# Side-chain swaps in a nanobody against a DUF2007 protein

A small protein whose helices mix oily side chains with charged ones poses a problem of fit: a binder has to cover nonpolar surface without crowding it or burying charges that lack a partner. The target here was such a protein, a DUF2007 domain-containing protein from Saprospiraceae, possibly represented by just one domain.

Target sequence: MEGWKKIMTIKDNYLAELKRVFLSKNGIDAMLMSKSQESIKFSLNGIDLYVREGQFEIASILLFENEED

The binder was a nanobody of 124 residues, numbered sequentially rather than by an antibody scheme.

Starting sequence: EVQLVESGGGVVQPGGSLRLSCAASGFFVSTFNMYWYRQAAGIERELIASITRRGRIAYVDSVKGRFTISRDNSENTMYLQMNSLRAEDTGLYYCAAKNPGGRRSPYGPVPDYWGQGTLVTVSS

The predicted pose of the binder on its target:
Amino acid sequence: MEGWKKIMTIKDNYLAELKRVFLSKNGIDAMLMSKSQESIKFSLNGIDLYVREGQFEIASILLFENEED
Amino acid sequence: EVQLVESGGGVVQPGGSLRLSCAASGFFVSTFNMYWYRQAAGIERELIASITRRGRIAYVDSVKGRFTISRDNSENTMYLQMNSLRAEDTGLYYCAAKNPGGRRSPYGPVPDYWGQGTLVTVSS
Repeated sequence: MEGWKKIMTIKDNYLAELKRVFLSKNGIDAMLMSKSQESIKFSLNGIDLYVREGQFEIASILLFENEED
Repeated sequence: EVQLVESGGGVVQPGGSLRLSCAASGFFVSTFNMYWYRQAAGIERELIASITRRGRIAYVDSVKGRFTISRDNSENTMYLQMNSLRAEDTGLYYCAAKNPGGRRSPYGPVPDYWGQGTLVTVSS
């Protein structure tokens, strides 16, 4: 997607929405996309979380800071 | 008692520079993840810069190349050097800190401590 960059894939739709809201509360534009055109309950490949390209670095720090540190 | 105290805000012309300070007490800046947020009127706070306890730094692209986050462990202070300021940089600037071993939410870390904010106004 133009101007958006995939930052992670999430299997649980509820958790995906929580992460999107969390990013939004930090001023980070985020969007969820199914990997297929099927409903989320039939998406075996998970839900992709995208952020604005210009916020990718800071979103990465925020989402993954405890996984690498 | 943990405290974060911002200073260095003010009124500047476009193209000018300011240096914000975030003096910390009650913890060492080298042991926490630390953040700069800004907030324009009527908008959610925007995370604009961060430095992890291990020194990993990130910025939003809108400030990258113009703003520099740093810390001085001997002064227990975090800084934000802001150059080439623009009108859209106007807002209230907050520092925040998170103990990486502290409370976590299922969606991501929430800063444990916040400063009071320091106002930056860029006016032509």

All structures and binding effects described here were computed, and none was tested by experiment. Each mutant was made from, and compared with, the best design so far, called the template. The first template was the starting nanobody, which could not be placed reliably on the target.

Mutant 1. Two swaps came together in the CDR2 loop, S to F at position 50 and R to N at position 54. Neither old residue had contacts that could be assigned. Binding was expected to be on par with the template's, so the template stayed. The mutant's placement was uncertain too, leaving no structural lesson.

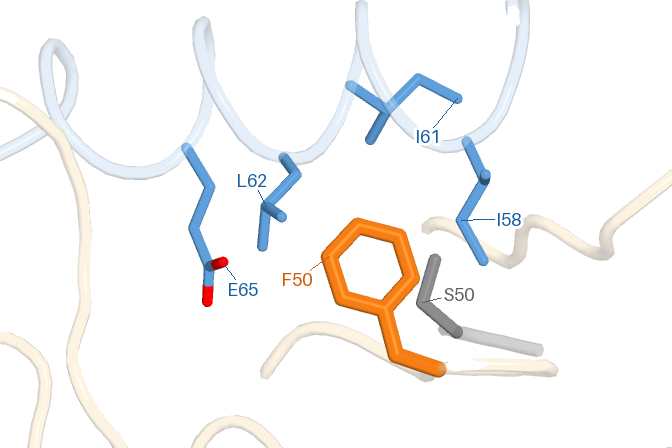
S to F at position 50, with the old side chain gray, the new one orange, and target I58, I61, L62 and E65 blue. Throughout, dashed lines are the polar contacts of just the one model drawn; some don't hold up in repeat predictions, and the text doesn't count them.

Mutant 2. The swap was R to H at position 56, another CDR2 residue with undefined partners. With histidine, the binder seemed likely to hold the target just as before, and the swap was not kept. Shortening the side chain and removing most of its charge yielded no dependable binding geometry.

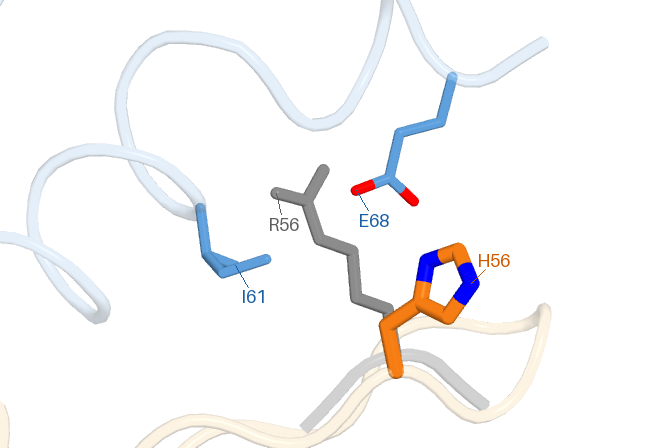
R to H at position 56, with target I61 and E68.

Mutant 3. In CDR3, Y to G at position 107 removed an aromatic ring whose contacts were likewise unknown. This mutant was predicted to show stronger binding and became the template. The complex could now be interpreted, with G107 lightly touching target L18, K19, F22 and L63. Having no side chain and unusual backbone freedom, glycine probably let the loop settle against the target's helices.

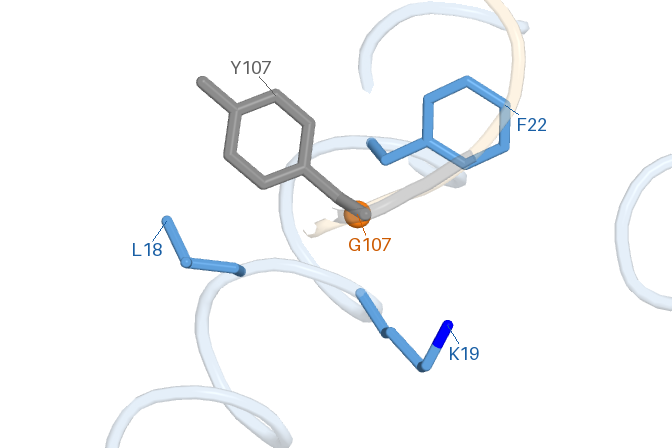
Y to G at position 107, with target L18, K19 and F22.

Mutant 4. R to L at position 54 was paired with G to P at position 107. R54 had grazed target E68, and G107 target L18, K19, F22 and L63. The modelled association deteriorated, and both swaps were dropped. L54 packed against target E68, while P107 brushed only target N66. Binder Y59, K98 and P109 gained polar links to target E57, E65 and N26, respectively, but R45 lost its backbone hydrogen bond with target G27, and P106 left target L18. Rigid proline may have redirected the loop, although neither swap was tested alone.

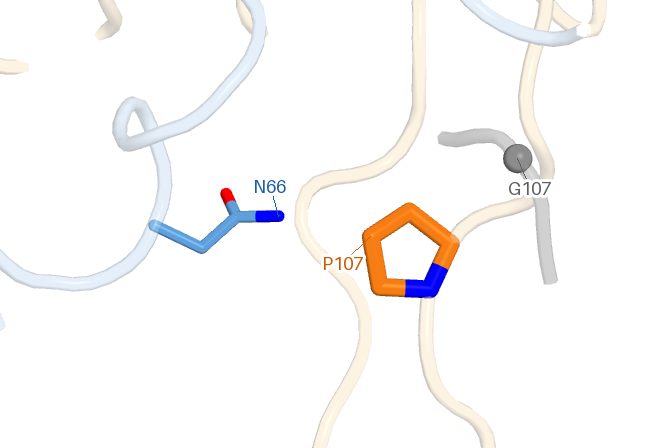
G to P at position 107, with target N66 and the old binder laid onto the new pose.

Mutant 5. R to Y at position 56 replaced an arginine that lay against target I61. Per the model, binding moved neither up nor down, and the template was retained. The tyrosine found no lasting partner, which suggested that the arginine's packing contributed little.

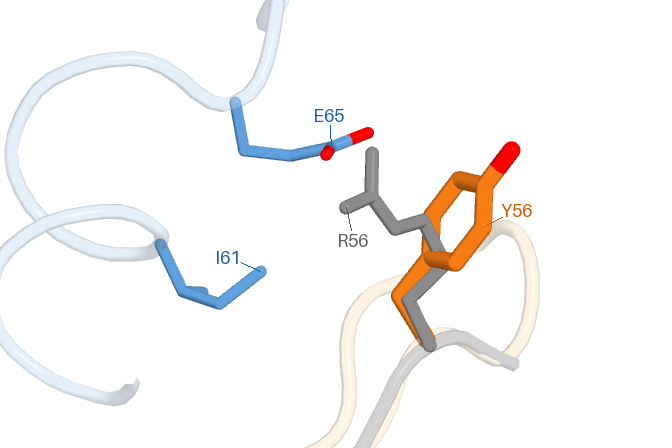
R to Y at position 56, with target I61 and E65.

Mutant 6. In CDR1, N to S at position 33 shortened a polar residue that had no consistent contact with the target. The mutant appeared in the model to bind about as strongly as the template and was set aside. Serine made no regular contact either, so this position probably mattered little to the interface.

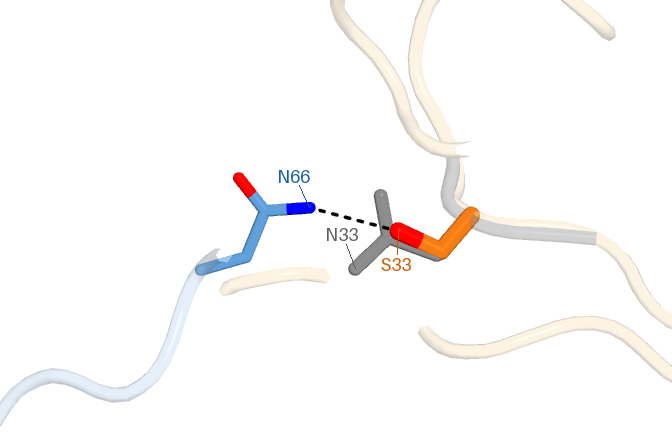
N to S at position 33, with target N66.

Mutant 7. A to Y at position 58 enlarged a CDR2 residue nestled against target E57, I58 and I61. Binding was expected to be weaker than the template's, so alanine stayed. Of those three partners, tyrosine kept only I61. A methyl group apparently fitted this stretch of helix more closely than a large ring could.

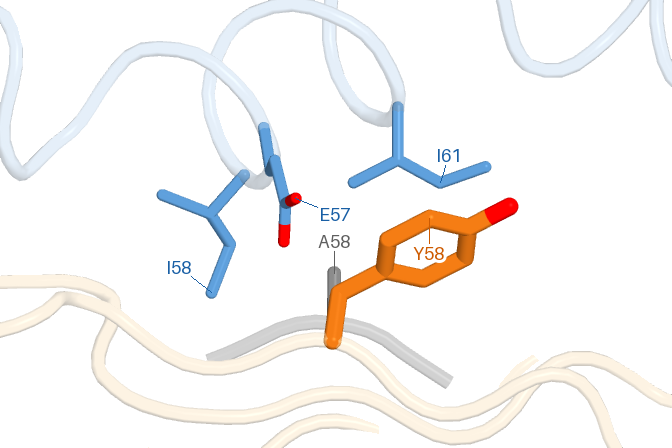
A to Y at position 58, with target E57, I58 and I61.

Mutant 8. G to P at position 101 altered a CDR3 residue with no stable hold on the target. With proline, the binder was predicted to bind less avidly, and the swap was discarded. P101 rested on target N66, but binder P106 no longer packed against target L18. Restricting the backbone at one point may have displaced the loop farther along.

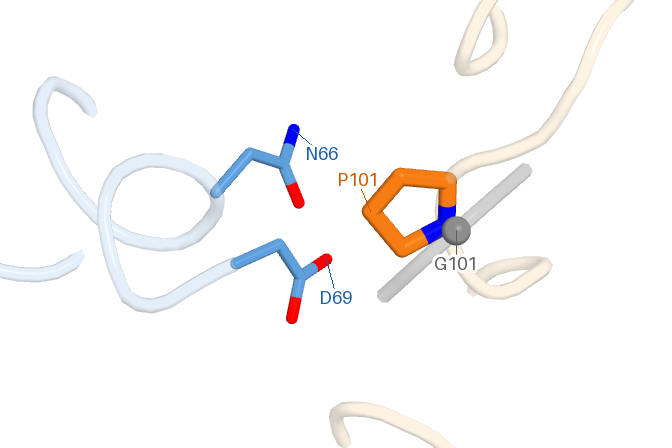
G to P at position 101, with target N66 and D69.

Mutant 9. S to T at position 50 came with V to L at position 110, in CDR3. S50 had only skimmed target I58 and I61, and V110 target F22. The prediction was for stronger binding, and both swaps entered the template. T50 now packed against both isoleucines, and L110 against target F22 and K25. Each swap added one carbon, plausibly closing a gap over nonpolar surface, including the hydrocarbon stem of the lysine. Their separate shares of the gain were unresolved.

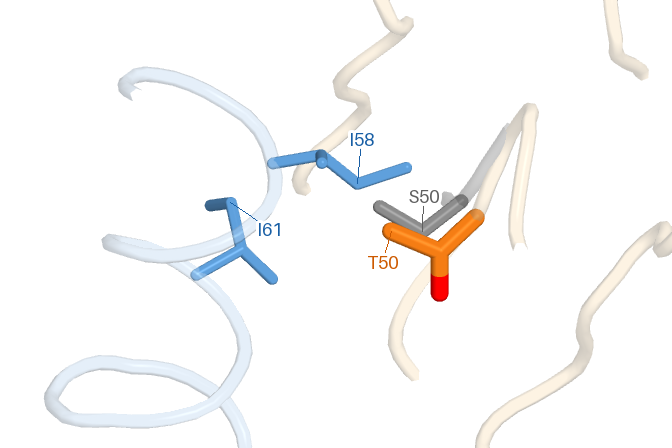
S to T at position 50, with target I58 and I61.

Mutant 10. P to I at position 109 replaced a CDR3 proline that sat against target F22. The computed association deteriorated sharply, and the template stood. I109 made only glancing contacts with target F22, L62, E65 and N66. In CDR2, T50 and A58 both came off target I58, and R53 lost its salt bridge to target D69. The branched side chain may have levered the binder out of position.

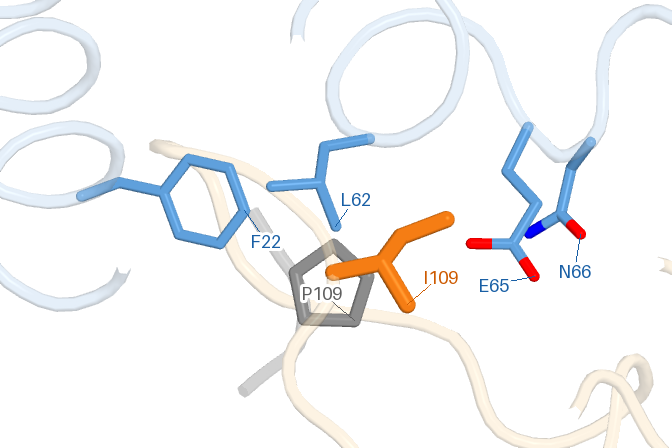
P to I at position 109, with target F22, L62, E65 and N66.

Mutant 11. P to G at position 100 removed a CDR3 ring that just reached target D69. Per the model, binding moved downward, so proline was kept. Glycine preserved that faint contact, but binder R53 and R54 lost their salt bridges to target D69, with R54 pairing with target E68 instead. L110 also slipped off target K25. The proline had probably helped by bracing the loop.

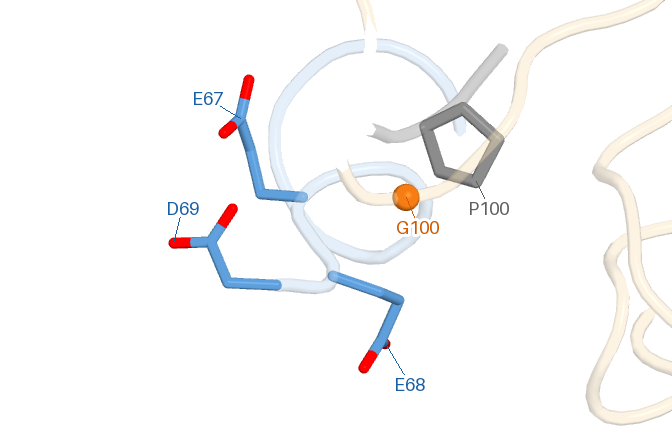
P to G at position 100, with target E67, E68 and D69.

Mutant 12. G to H at position 108 added a ring to a CDR3 residue that lightly touched target F22. The modelled mutant seemed to bind far less strongly than the template and was dropped. Histidine found no steady partner, P106 lost its packing against target L18, and G107 lost a backbone hydrogen bond that it made to target K19 in the template. This turn may have required a backbone shape that glycine adopts most easily.

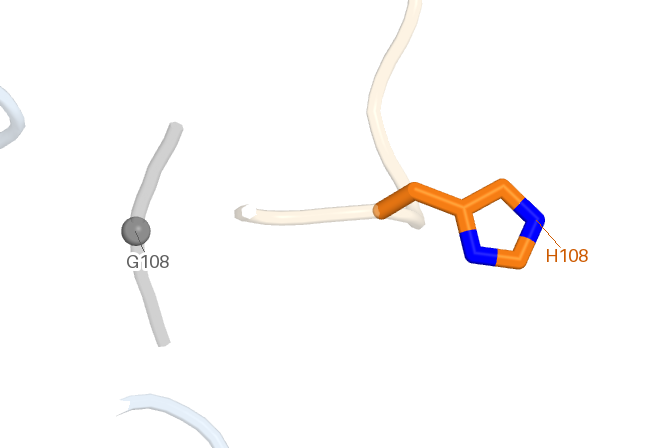
G to H at position 108, with the old binder laid onto the new pose and no target residue near enough to draw.

Mutant 13. G to Y at position 108 replaced the same glycine beside target F22. Binding was expected to be weaker than the template's, and glycine again stayed. Tyrosine packed against target L15, L18, K19, F22 and N66 and hydrogen-bonded to K19. However, the same P106 and G107 contacts vanished, and L110 lost its packing against target F22. The new contacts apparently repaid only part of the cost of disturbing the loop.

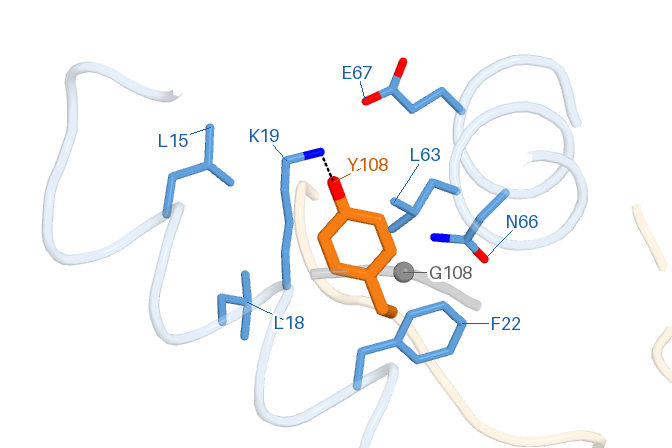
G to Y at position 108, with target L15, L18, K19, F22 and N66 among the residues drawn.

Mutant 14. R to N at position 104 accompanied G to M at position 107. R104, also in CDR3, had no persistent partner, whereas the G107 backbone bonded to target K19. The binder was predicted to bind less avidly, and neither swap was kept. N104 brushed target N66 and M107 spread over target L18, V21, F22 and K25, while P106 and L110 lost their packing against target L18 and K25, respectively. Methionine may have competed with its own neighbours, though the swap at 104 could also have contributed.

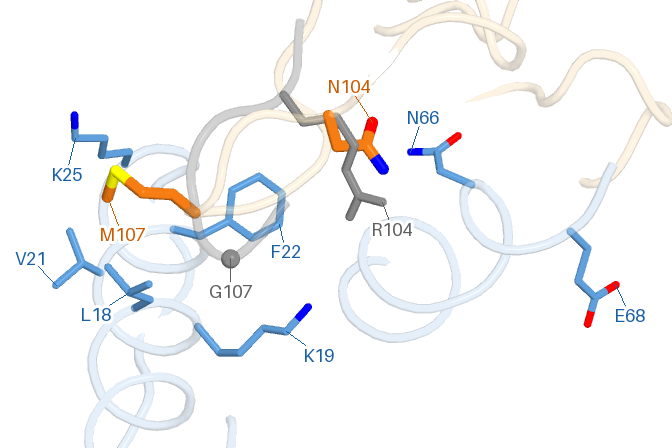
G to M at position 107 and R to N at position 104, with target L18, K19, V21, F22, K25, N66 and E68.

Mutant 15. A to W at position 58 put an indole where alanine met target E57, I58 and I61. The mutant was predicted to show much weaker binding and was discarded. It could no longer be positioned with confidence, so no new contacts could be read. Taken with the tyrosine result here, this suggested too little room for an aromatic ring.

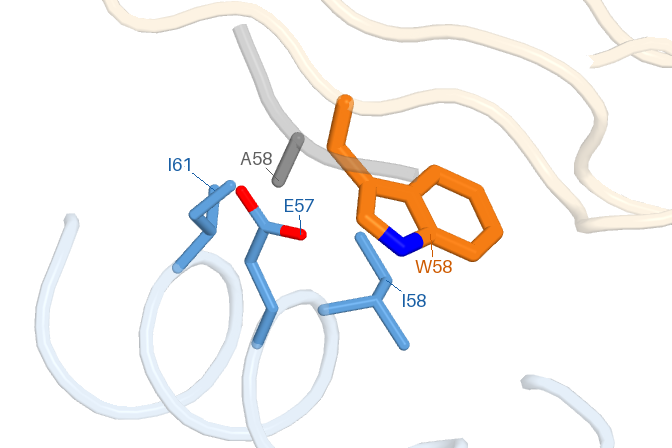
A to W at position 58, with target E57, I58 and I61.

Mutant 16. P to A at position 109 exchanged the proline lying against target F22. The modelled association improved, and this mutant became the template. A109 only grazed target F22 and N66, the salt bridges from R53 and R54 to target D69 disappeared, and so did the bond from G107 to target K19. These contacts did not explain the gain. Given the isoleucine result, a smaller residue may simply have let the loop sit with less strain.

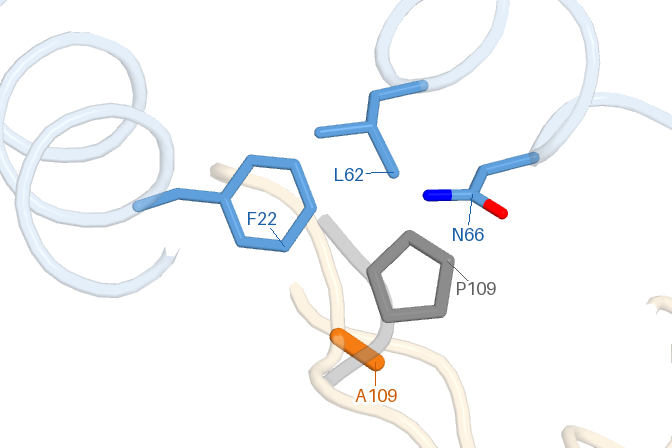
P to A at position 109, with target F22, L62 and N66.

Mutant 17. A to P at position 109 was combined with L to G at position 110. A109 had skimmed target F22 and N66, and L110 had covered target F22 and K25. Per the model, binding moved steeply downward, and the template was kept. Proline packed against target F22 again, but G110 scarcely reached it. Undoing the previous swap presumably cost something, and removing leucine's nonpolar bulk probably added to the loss.

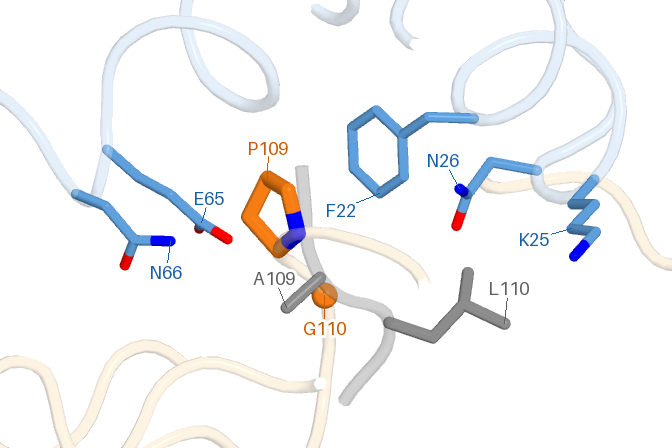
L to G at position 110 and A to P at position 109, with target F22, K25, N26, E65 and N66.

The best design overall was mutant 16, which carried T50, G107, A109 and L110. It was predicted to bind far better than the start, with moderate confidence in its interface.

Final sequence: EVQLVESGGGVVQPGGSLRLSCAASGFFVSTFNMYWYRQAAGIERELIATITRRGRIAYVDSVKGRFTISRDNSENTMYLQMNSLRAEDTGLYYCAAKNPGGRRSPGGALPDYWGQGTLVTVSS

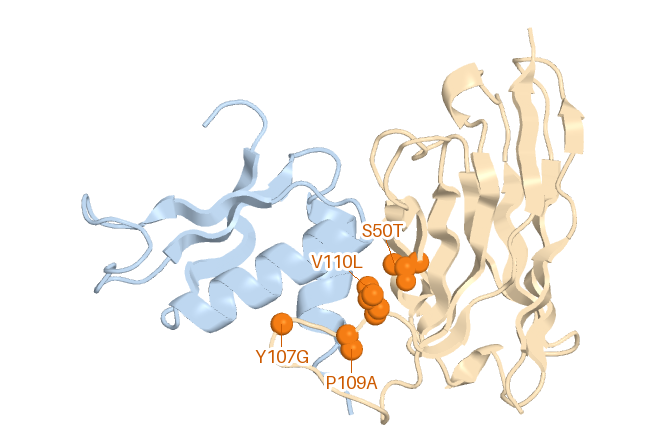
The final complex, with the target pale blue, the binder pale orange, and side chains that differ from the start as orange spheres.

Much of this modelled interface came from framework residues that were never varied. Binder Y37 hydrogen-bonded to target N26, and the backbones of R45, L47 and D61 paired with those of target G27, N26 and G54, respectively. L47 also packed against target I58 and L62, V60 met target I58, and K64 formed a salt bridge with target E57.

In CDR2, the predictions favored compact side chains against target I58 and I61: alanine at 58 and threonine at 50, the latter introduced only together with leucine at 110. In CDR3, they favored that leucine over target F22 and K25, preceded by glycines at 107 and 108 and a small alanine at 109, with P100 and G101 left in place. They argued against aromatic rings at 58 and 108, isoleucine at 109 and, less certainly, anything larger than glycine at 107. Salt bridges to target D69 appeared dispensable, and extra contacts brought no predicted benefit when they displaced the packing of neighbouring residues.